The target is ferrous iron transport protein A from Zhihengliuella.

Target sequence: MGEEQTNEGTPPGDVEWIVTVEEKYRAQIGDVTAALESAGLRVDRVLKTLGIVCGSAGGDCRVAFASIEGVASVDAERSIRIAPPDSDVQ

Starting nanobody, numbered sequentially along the chain: QVQLVESGGGLVQAGGSLRLSCAASGSISIIIGMGWYRQAPGKQRDFLAVILLNGLTSYADSVKGRFTISRDNAKNTAYLQMNSLKVEDTAVYYCAADVLSPTGADYWGQGTQVTVSS

Co-folded model of the target and the binder:
Amino acid sequence: MGEEQTNEGTPPGDVEWIVTVEEKYRAQIGDVTAALESAGLRVDRVLKTLGIVCGSAGGDCRVAFASIEGVASVDAERSIRIAPPDSDVQ
Amino acid sequence: QVQLVESGGGLVQAGGSLRLSCAASGSISIIIGMGWYRQAPGKQRDFLAVILLNGLTSYADSVKGRFTISRDNAKNTAYLQMNSLKVEDTAVYYCAADVLSPTGADYWGQGTQVTVSS
Repeated sequence: MGEEQTNEGTPPGDVEWIVTVEEKYRAQIGDVTAALESAGLRVDRVLKTLGIVCGSAGGDCRVAFASIEGVASVDAERSIRIAPPDSDVQ
Repeated sequence: QVQLVESGGGLVQAGGSLRLSCAASGSISIIIGMGWYRQAPGKQRDFLAVILLNGLTSYADSVKGRFTISRDNAKNTAYLQMNSLKVEDTAVYYCAADVLSPTGADYWGQGTQVTVSS
């Protein structure tokens, strides 16, 4: 076992992403979800009422997901952080 | 099944603060997420904030730094602290939720009016 790629193939290296869909694209959340999947998001759950797509992907995917038509915001779900830069809650 | 009731709305002067509450009741399984939206007359409903069961939050850019969402899982209640209110924040504010159970049912509150006067 000399290879380090297994860190990428097992969830320890993955980030849980929360993607918020623009209101005008809510009815097309299926299309937004498909685009996110094509960009590498392994979708776990679609929260249709809230307009949110949850899933996992590598930690470098923020820009790719944020570039997708119909995405309003992209946030990471992490277990350990000093402080989230986009939140005043700690 | 699940009923959402908003409270805490009202009239406030620009620059002021309000705290909205959204209490969930009924046959509640796990509430995966709770969120806040608003709709001004003649406009589409706008996303404001969401909080997930694990505490992760997301905010619309228009309210970042002014609004804070939180939840009390023991009470199945979400809160929206709104600071530095502006006249353009005037709207009906709605709570929404997604639950774990298999339904496709939408869970929305009736809405609470927030009016910001200059």

All structures here are computed, and every statement about binding comes from those predictions, not from measurement.

Q: In the binder's CDR2, N54 has no steady contact, while L56 packs against target I18, A76 and E77. How does predicted affinity respond to N54G with L56S?

A: It holds steady, so the starting design remains the parent. S56 gives up I18 and A76 but hydrogen-bonds to E77, perhaps an even trade. G54 makes no lasting contact.

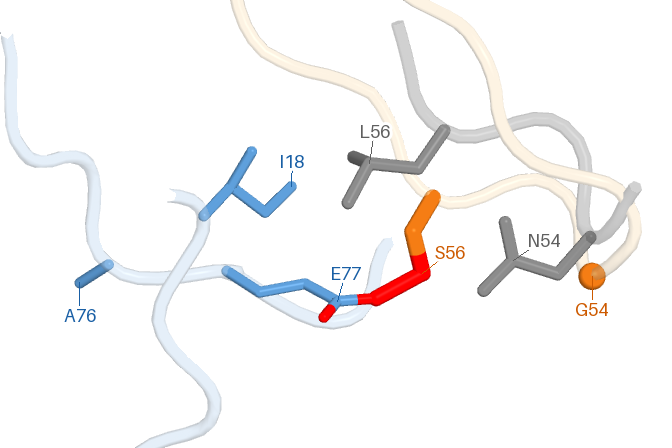
N54G and L56S near target I18, A76 and E77, with old side chains gray, new ones orange and target residues blue. Throughout, dashed lines are the polar contacts of just the one model drawn; the text goes by what most predictions agree on, which may be fewer bonds.

Q: Next door, binder T57 only grazes target D75. Would T57S make the binder better?

A: Probably not; it looks unchanged. Serine just brushes target I18, and the lost methyl group apparently did little.

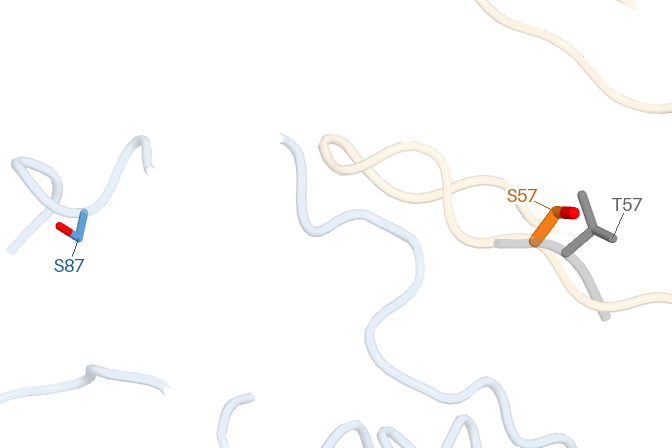
T57S with target S87.

Q: Binder S58, also in CDR2, hydrogen-bonds to T20, S73 and D75 on the target's strands. Would you expect S58D to help engagement?

A: No, it should hinder it. The variant has no reliable pose, but a plausible cause is repulsion between the new carboxylate and target D75.

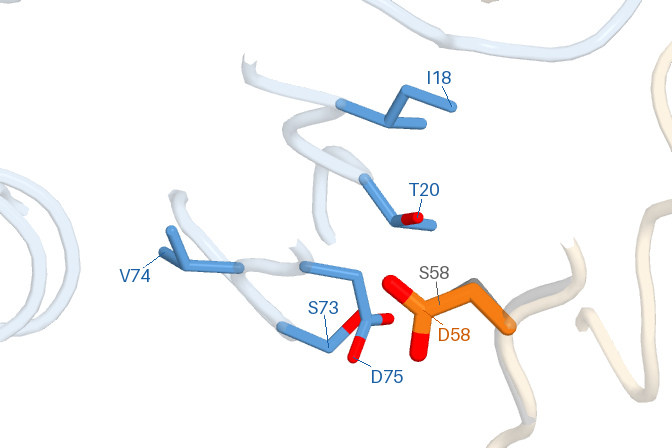
S58D in the parent's pose, with target I18, T20, S73 and D75.

Q: Return to binder T57 and its glancing contact with target D75. Is binding impaired by T57L?

A: No, predicted binding is preserved, though not improved. Leucine hardly reaches target I18, so its extra hydrophobic surface seems to go unused.

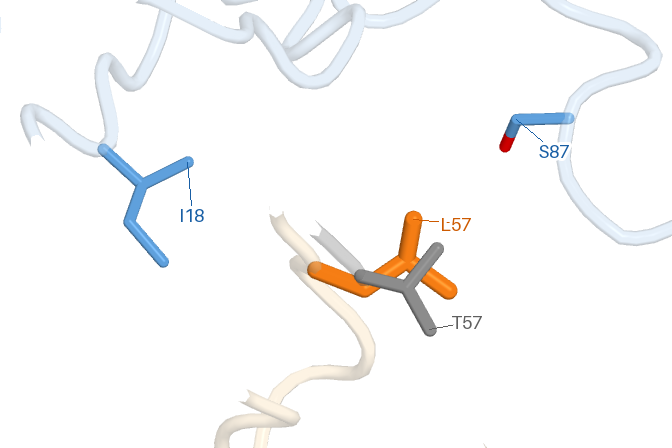
T57L with target I18 and S87.

Q: Binder M34 in CDR1 skims target L50. D98 in CDR3 packs against target L47, T49 and L50 and hydrogen-bonds to the backbone of the last two. What do M34E and D98N do to predicted affinity?

A: It falls, and no dependable pose emerges. Asparagine may accept backbone hydrogen bonds less well than aspartate, or glutamate may disturb a position that usually faces the nanobody's core.

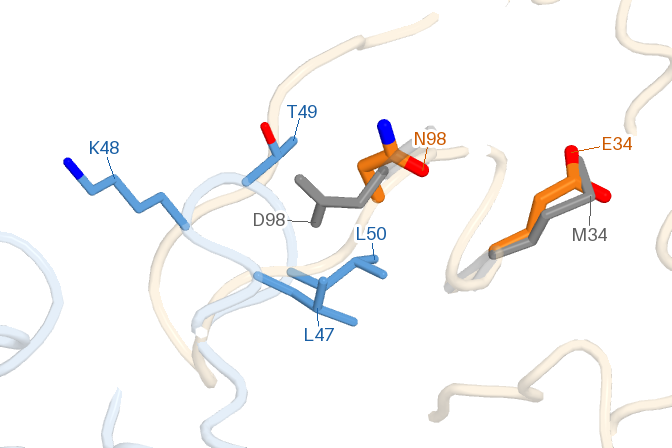
M34E and D98N in the parent's pose, with target L47 through L50.

Q: Binder T57 lies at the fringe of target D75, and A105 in CDR3 at the fringe of target T49. Would T57Y with A105L make a better binder?

A: Probably not; it looks about the same. The pose shifts, yet Y57 only brushes target I82 and L105 only brushes T49. Both positions seem too peripheral for bulk to matter.

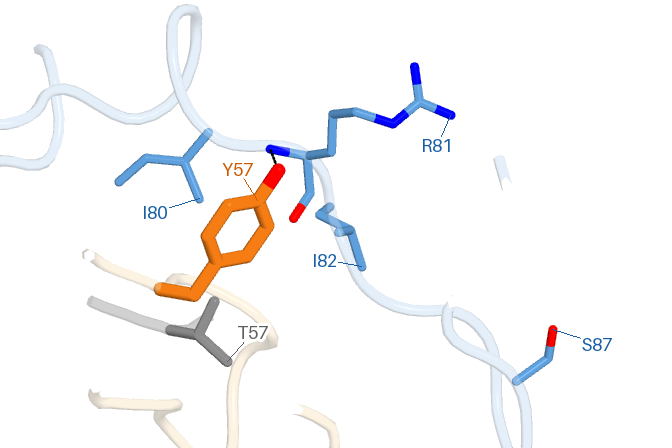
T57Y with target I80, R81, I82 and S87.

Q: Binder A96 lightly touches target T49 and L50, whose backbone D98 holds. Would you expect A96M with D98P to help engagement?

A: No, it should get in the way, and the model finds no convincing pose. Proline cannot supply aspartate's side-chain hydrogen bonds and may bend CDR3, while methionine could add crowding.

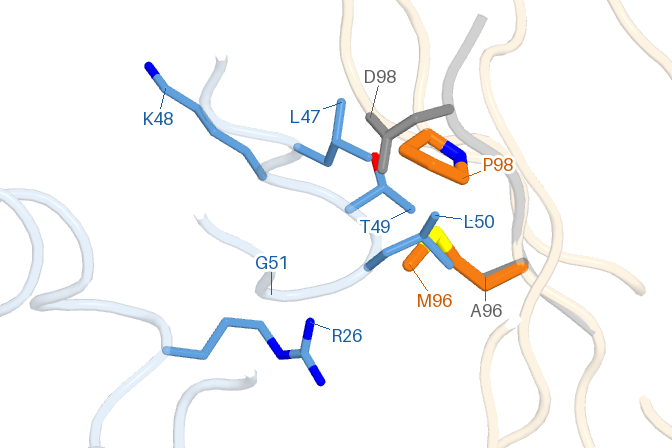
A96M and D98P in the parent's pose, with target R26 and L47 through G51.

Q: Binder S58 hydrogen-bonds to target T20, S73 and D75, and A97 in CDR3 grazes T49 and L50. Is binding impaired by S58V with A97V?

A: Not at all; predicted binding is enhanced, and this becomes the parent. V58 loses the hydrogen bonds and packs against target I18, while V97 scarcely touches T49. Burying hydrophobic surface may be worth more here than polar bonds that water could also supply, although the two mutations are not separated.

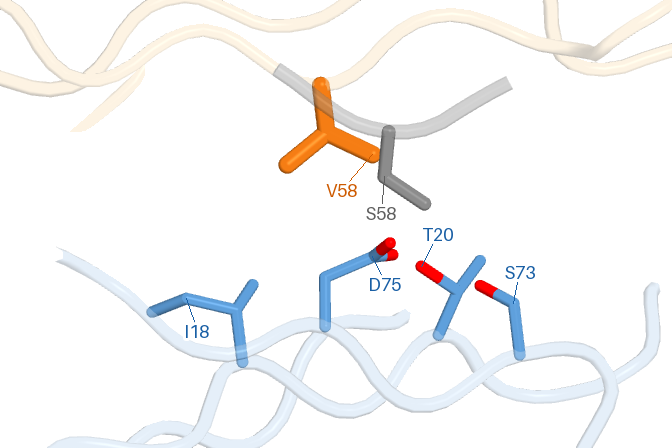
S58V with target I18, T20, S73 and D75.

Q: Binder V50 in CDR2 nestles against target L50 and I52. How does predicted affinity change with V50Y?

A: It falls sharply, leaving no trustworthy pose. Valine appears to fit this hydrophobic spot closely, and an aromatic ring probably has no room.

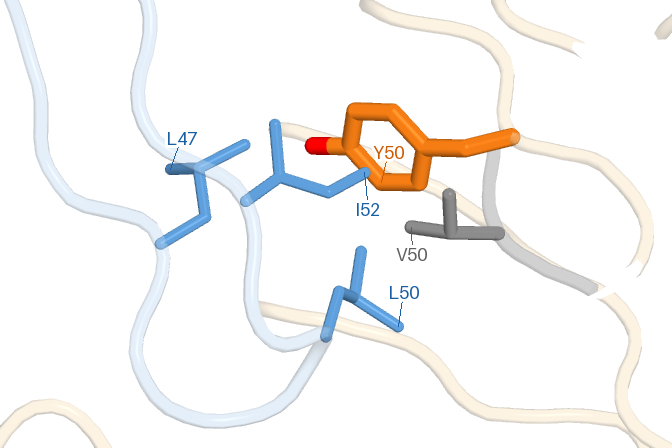
V50Y with target L47, L50 and I52.

Q: Binder G35 in CDR1 just meets target L50. In this parent, D98 hydrogen-bonds to the backbone of target K48, T49 and L50, and to T49's side chain. Would G35H with D98Q improve the binder?

A: Probably not; it looks far worse, with no settled pose. Histidine may crowd target L50, and glutamine, longer and uncharged, may miss the loop's hydrogen bonds. Either could be responsible.

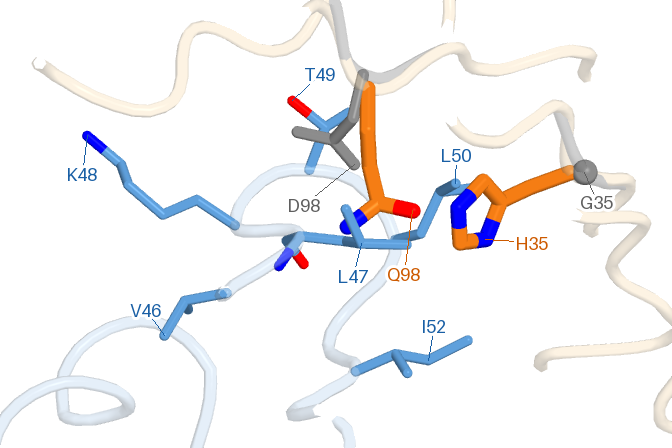
G35H and D98Q in the parent's pose, with target V46 through L50 and I52.

Q: Binder D98 grips that same target loop, and D106, also in CDR3, hydrogen-bonds to its T49. Would you expect D98S with D106E to help engagement?

A: No, predicted engagement seems unaffected, and the parent stays. S98 keeps only its packing against target L47, but E106 now hydrogen-bonds to T49 and to the backbone of K48 and T49. The pose shifts: binder Y37 swaps its hydrogen bond from target L50's backbone to R26, and binder V50 leaves target I52. The longer acid seems to take over much of D98's job.

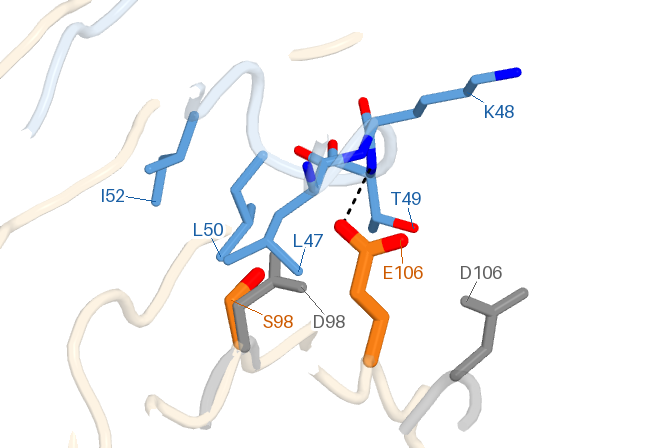
D98S and D106E with target L47 through L50 and I52, the parent laid onto the variant's pose.

Q: Now change only binder D98, with its hydrogen bonds to target K48, T49 and L50. Is binding impaired by D98Y?

A: Yes, predicted binding is badly impaired, and no credible pose remains. Here position 98 alone is responsible, probably because a bulky neutral ring cannot replace a compact carboxylate against the backbone.

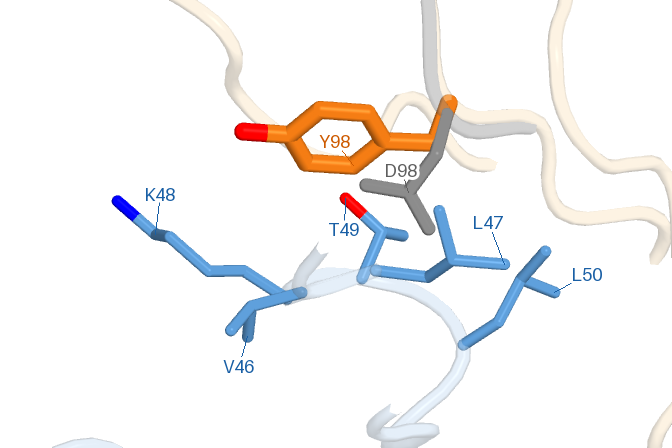
D98Y in the parent's pose, with target V46 through L50.

Q: Binder A105 makes only faint contact with target T49. What happens to predicted affinity with A105V?

A: It stays level. Valine's contact is just as faint, as leucine's was, suggesting there is little here to pack against.

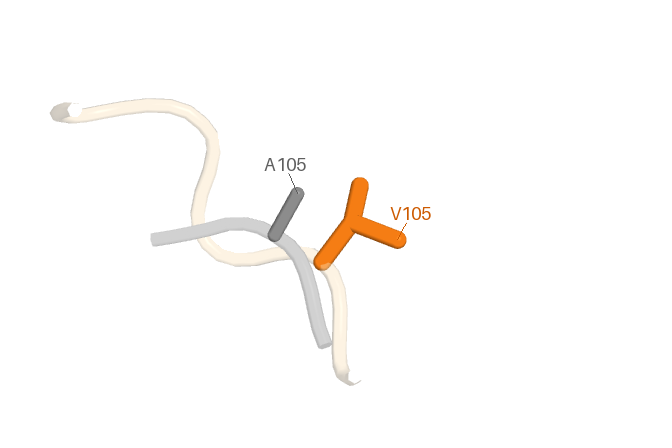
A105V, with no target residue near enough to draw.

Q: Binder V50 packs against target L50 and I52, and binder L56 against target I18 and E77. Would V50L with L56M make the binder better?

A: Probably not; it looks worse, and the pose is uncertain. Both residues stay hydrophobic, so shape is the likely problem. The tyrosine result points toward crowding at binder position 50, but methionine may contribute.

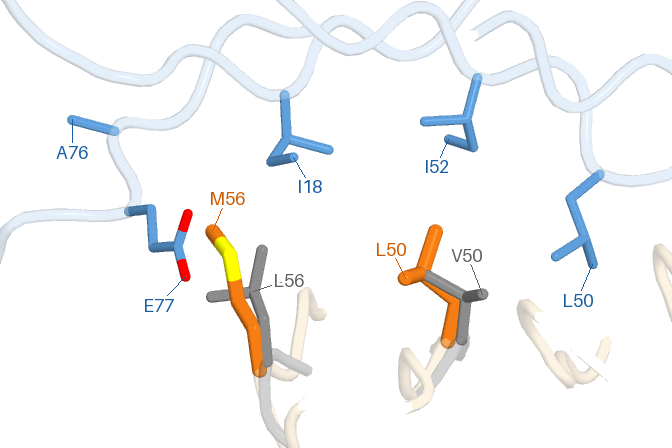
V50L and L56M with target I18, L50, I52, A76 and E77.

Q: Binder L56 still rests on target I18 and E77. Would you expect L56S by itself to help engagement?

A: Yes, it should help, and this is the new parent. S56 keeps contact with E77, and binder V58 gains packing against target D75. A small polar residue may suit the acidic neighbor and let CDR2 settle closer. The earlier, neutral pairing included N54G and lacked V58 and V97, so context seems to matter.

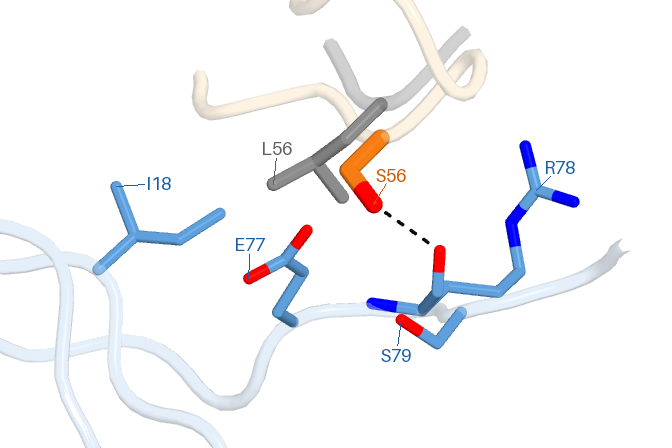
L56S with target I18, E77, R78 and S79.

Q: Binder G33 in CDR1 skims target L47 and L50, and S56 lies against target E77. Is binding impaired by G33N with S56K?

A: Yes, severely in the prediction, which gives no reliable pose. Lysine might have paired with E77, but its length may be awkward there, or asparagine may not fit where glycine sits beside two leucines.

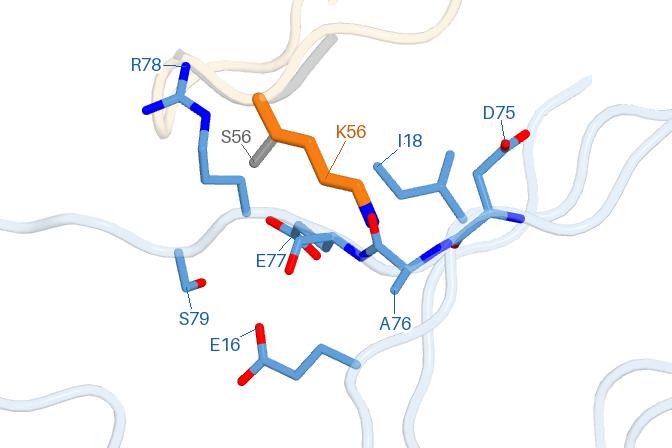
S56K in the parent's pose, with target E16, I18 and D75 through S79.

Q: Binder I32 in CDR1 packs against target R45 and L47, and G104 in CDR3 grazes target K48. How do I32L and G104D change predicted affinity?

A: It rises, and both pass into the parent. L32 keeps only the L47 contact, while D104 forms a salt bridge with K48. That charge pair is the more obvious explanation, but neither mutation is tested alone.

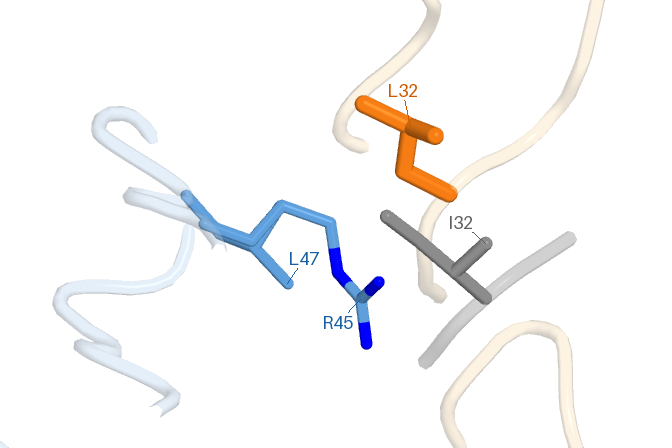
I32L with target R45 and L47.

Q: Binder V97 lightly touches target T49 and L50, and P102 in CDR3 has no steady contact. Would V97A with P102D make a better binder?

A: Probably not; it looks unchanged, so V97 stays. A97 is equally marginal and D102 finds no partner. This hints that V58 mattered more than V97 in their joint gain.

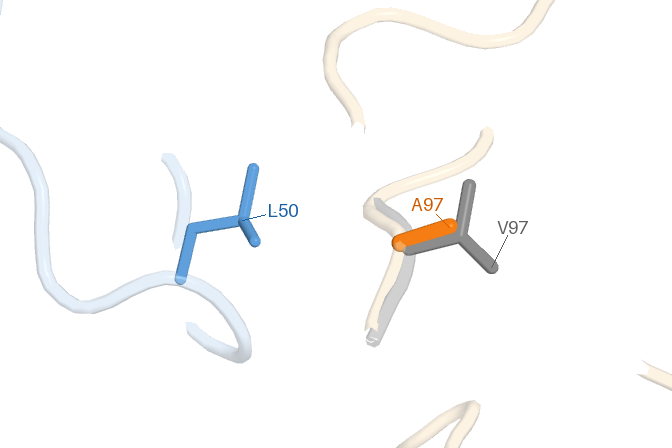
V97A with target L50.

Q: Binder D98 hydrogen-bonds to target T49 and the loop backbone, and D106 also bonds to T49. Would you expect D98E with D106I to help engagement?

A: No, it should hinder it greatly. E98 retains the contacts and even reaches target K48's backbone, while I106 packs against T49 without a hydrogen bond. That lost bond or strain in the longer acid may matter, but the contacts do not explain so large a drop.

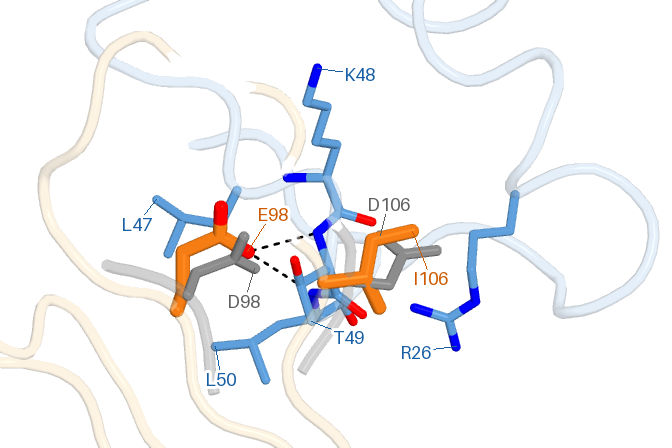
D98E and D106I with target R26 and L47 through L50.

The best design carries I32L, L56S, S58V, A97V and G104D. It is predicted to bind far better than the start, with a moderately confident interface.

Final sequence: QVQLVESGGGLVQAGGSLRLSCAASGSISIILGMGWYRQAPGKQRDFLAVILLNGSTVYADSVKGRFTISRDNAKNTAYLQMNSLKVEDTAVYYCAVDVLSPTDADYWGQGTQVTVSS

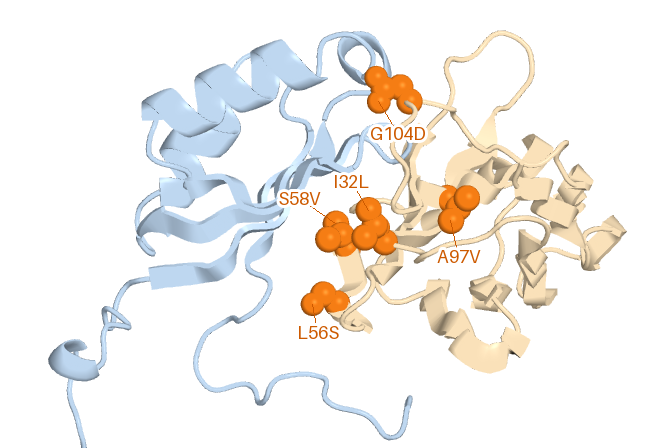
The final complex, with the target pale blue, the binder pale orange and changed side chains as orange spheres.

What does this target want? The predictions favor acidic CDR3 side chains around its K48 to L50 loop: D98 against the backbone, D106 at T49 and probably D104 opposite K48. Replacing D98 is tolerated only in the variant where E106 takes over its bonding.

They also favor compact hydrophobic residues, with binder V50 against target L50 and I52, and V58 against target I18. Beside target E77, the small polar S56 is preferred, and both it and binder N54 hydrogen-bond to E77 in the final model. Untested contacts complete the interface: binder Y37 on target L50, binder F47 on T20, binder L52 on I18, W108 on T49, and a salt bridge from binder R45 to target E23.

The predictions argue against bulk at binder positions 50 and 98, an acid at 58 and, less certainly, enlarging G33 or G35. Changes at 57, 102 and 105 appear to offer little.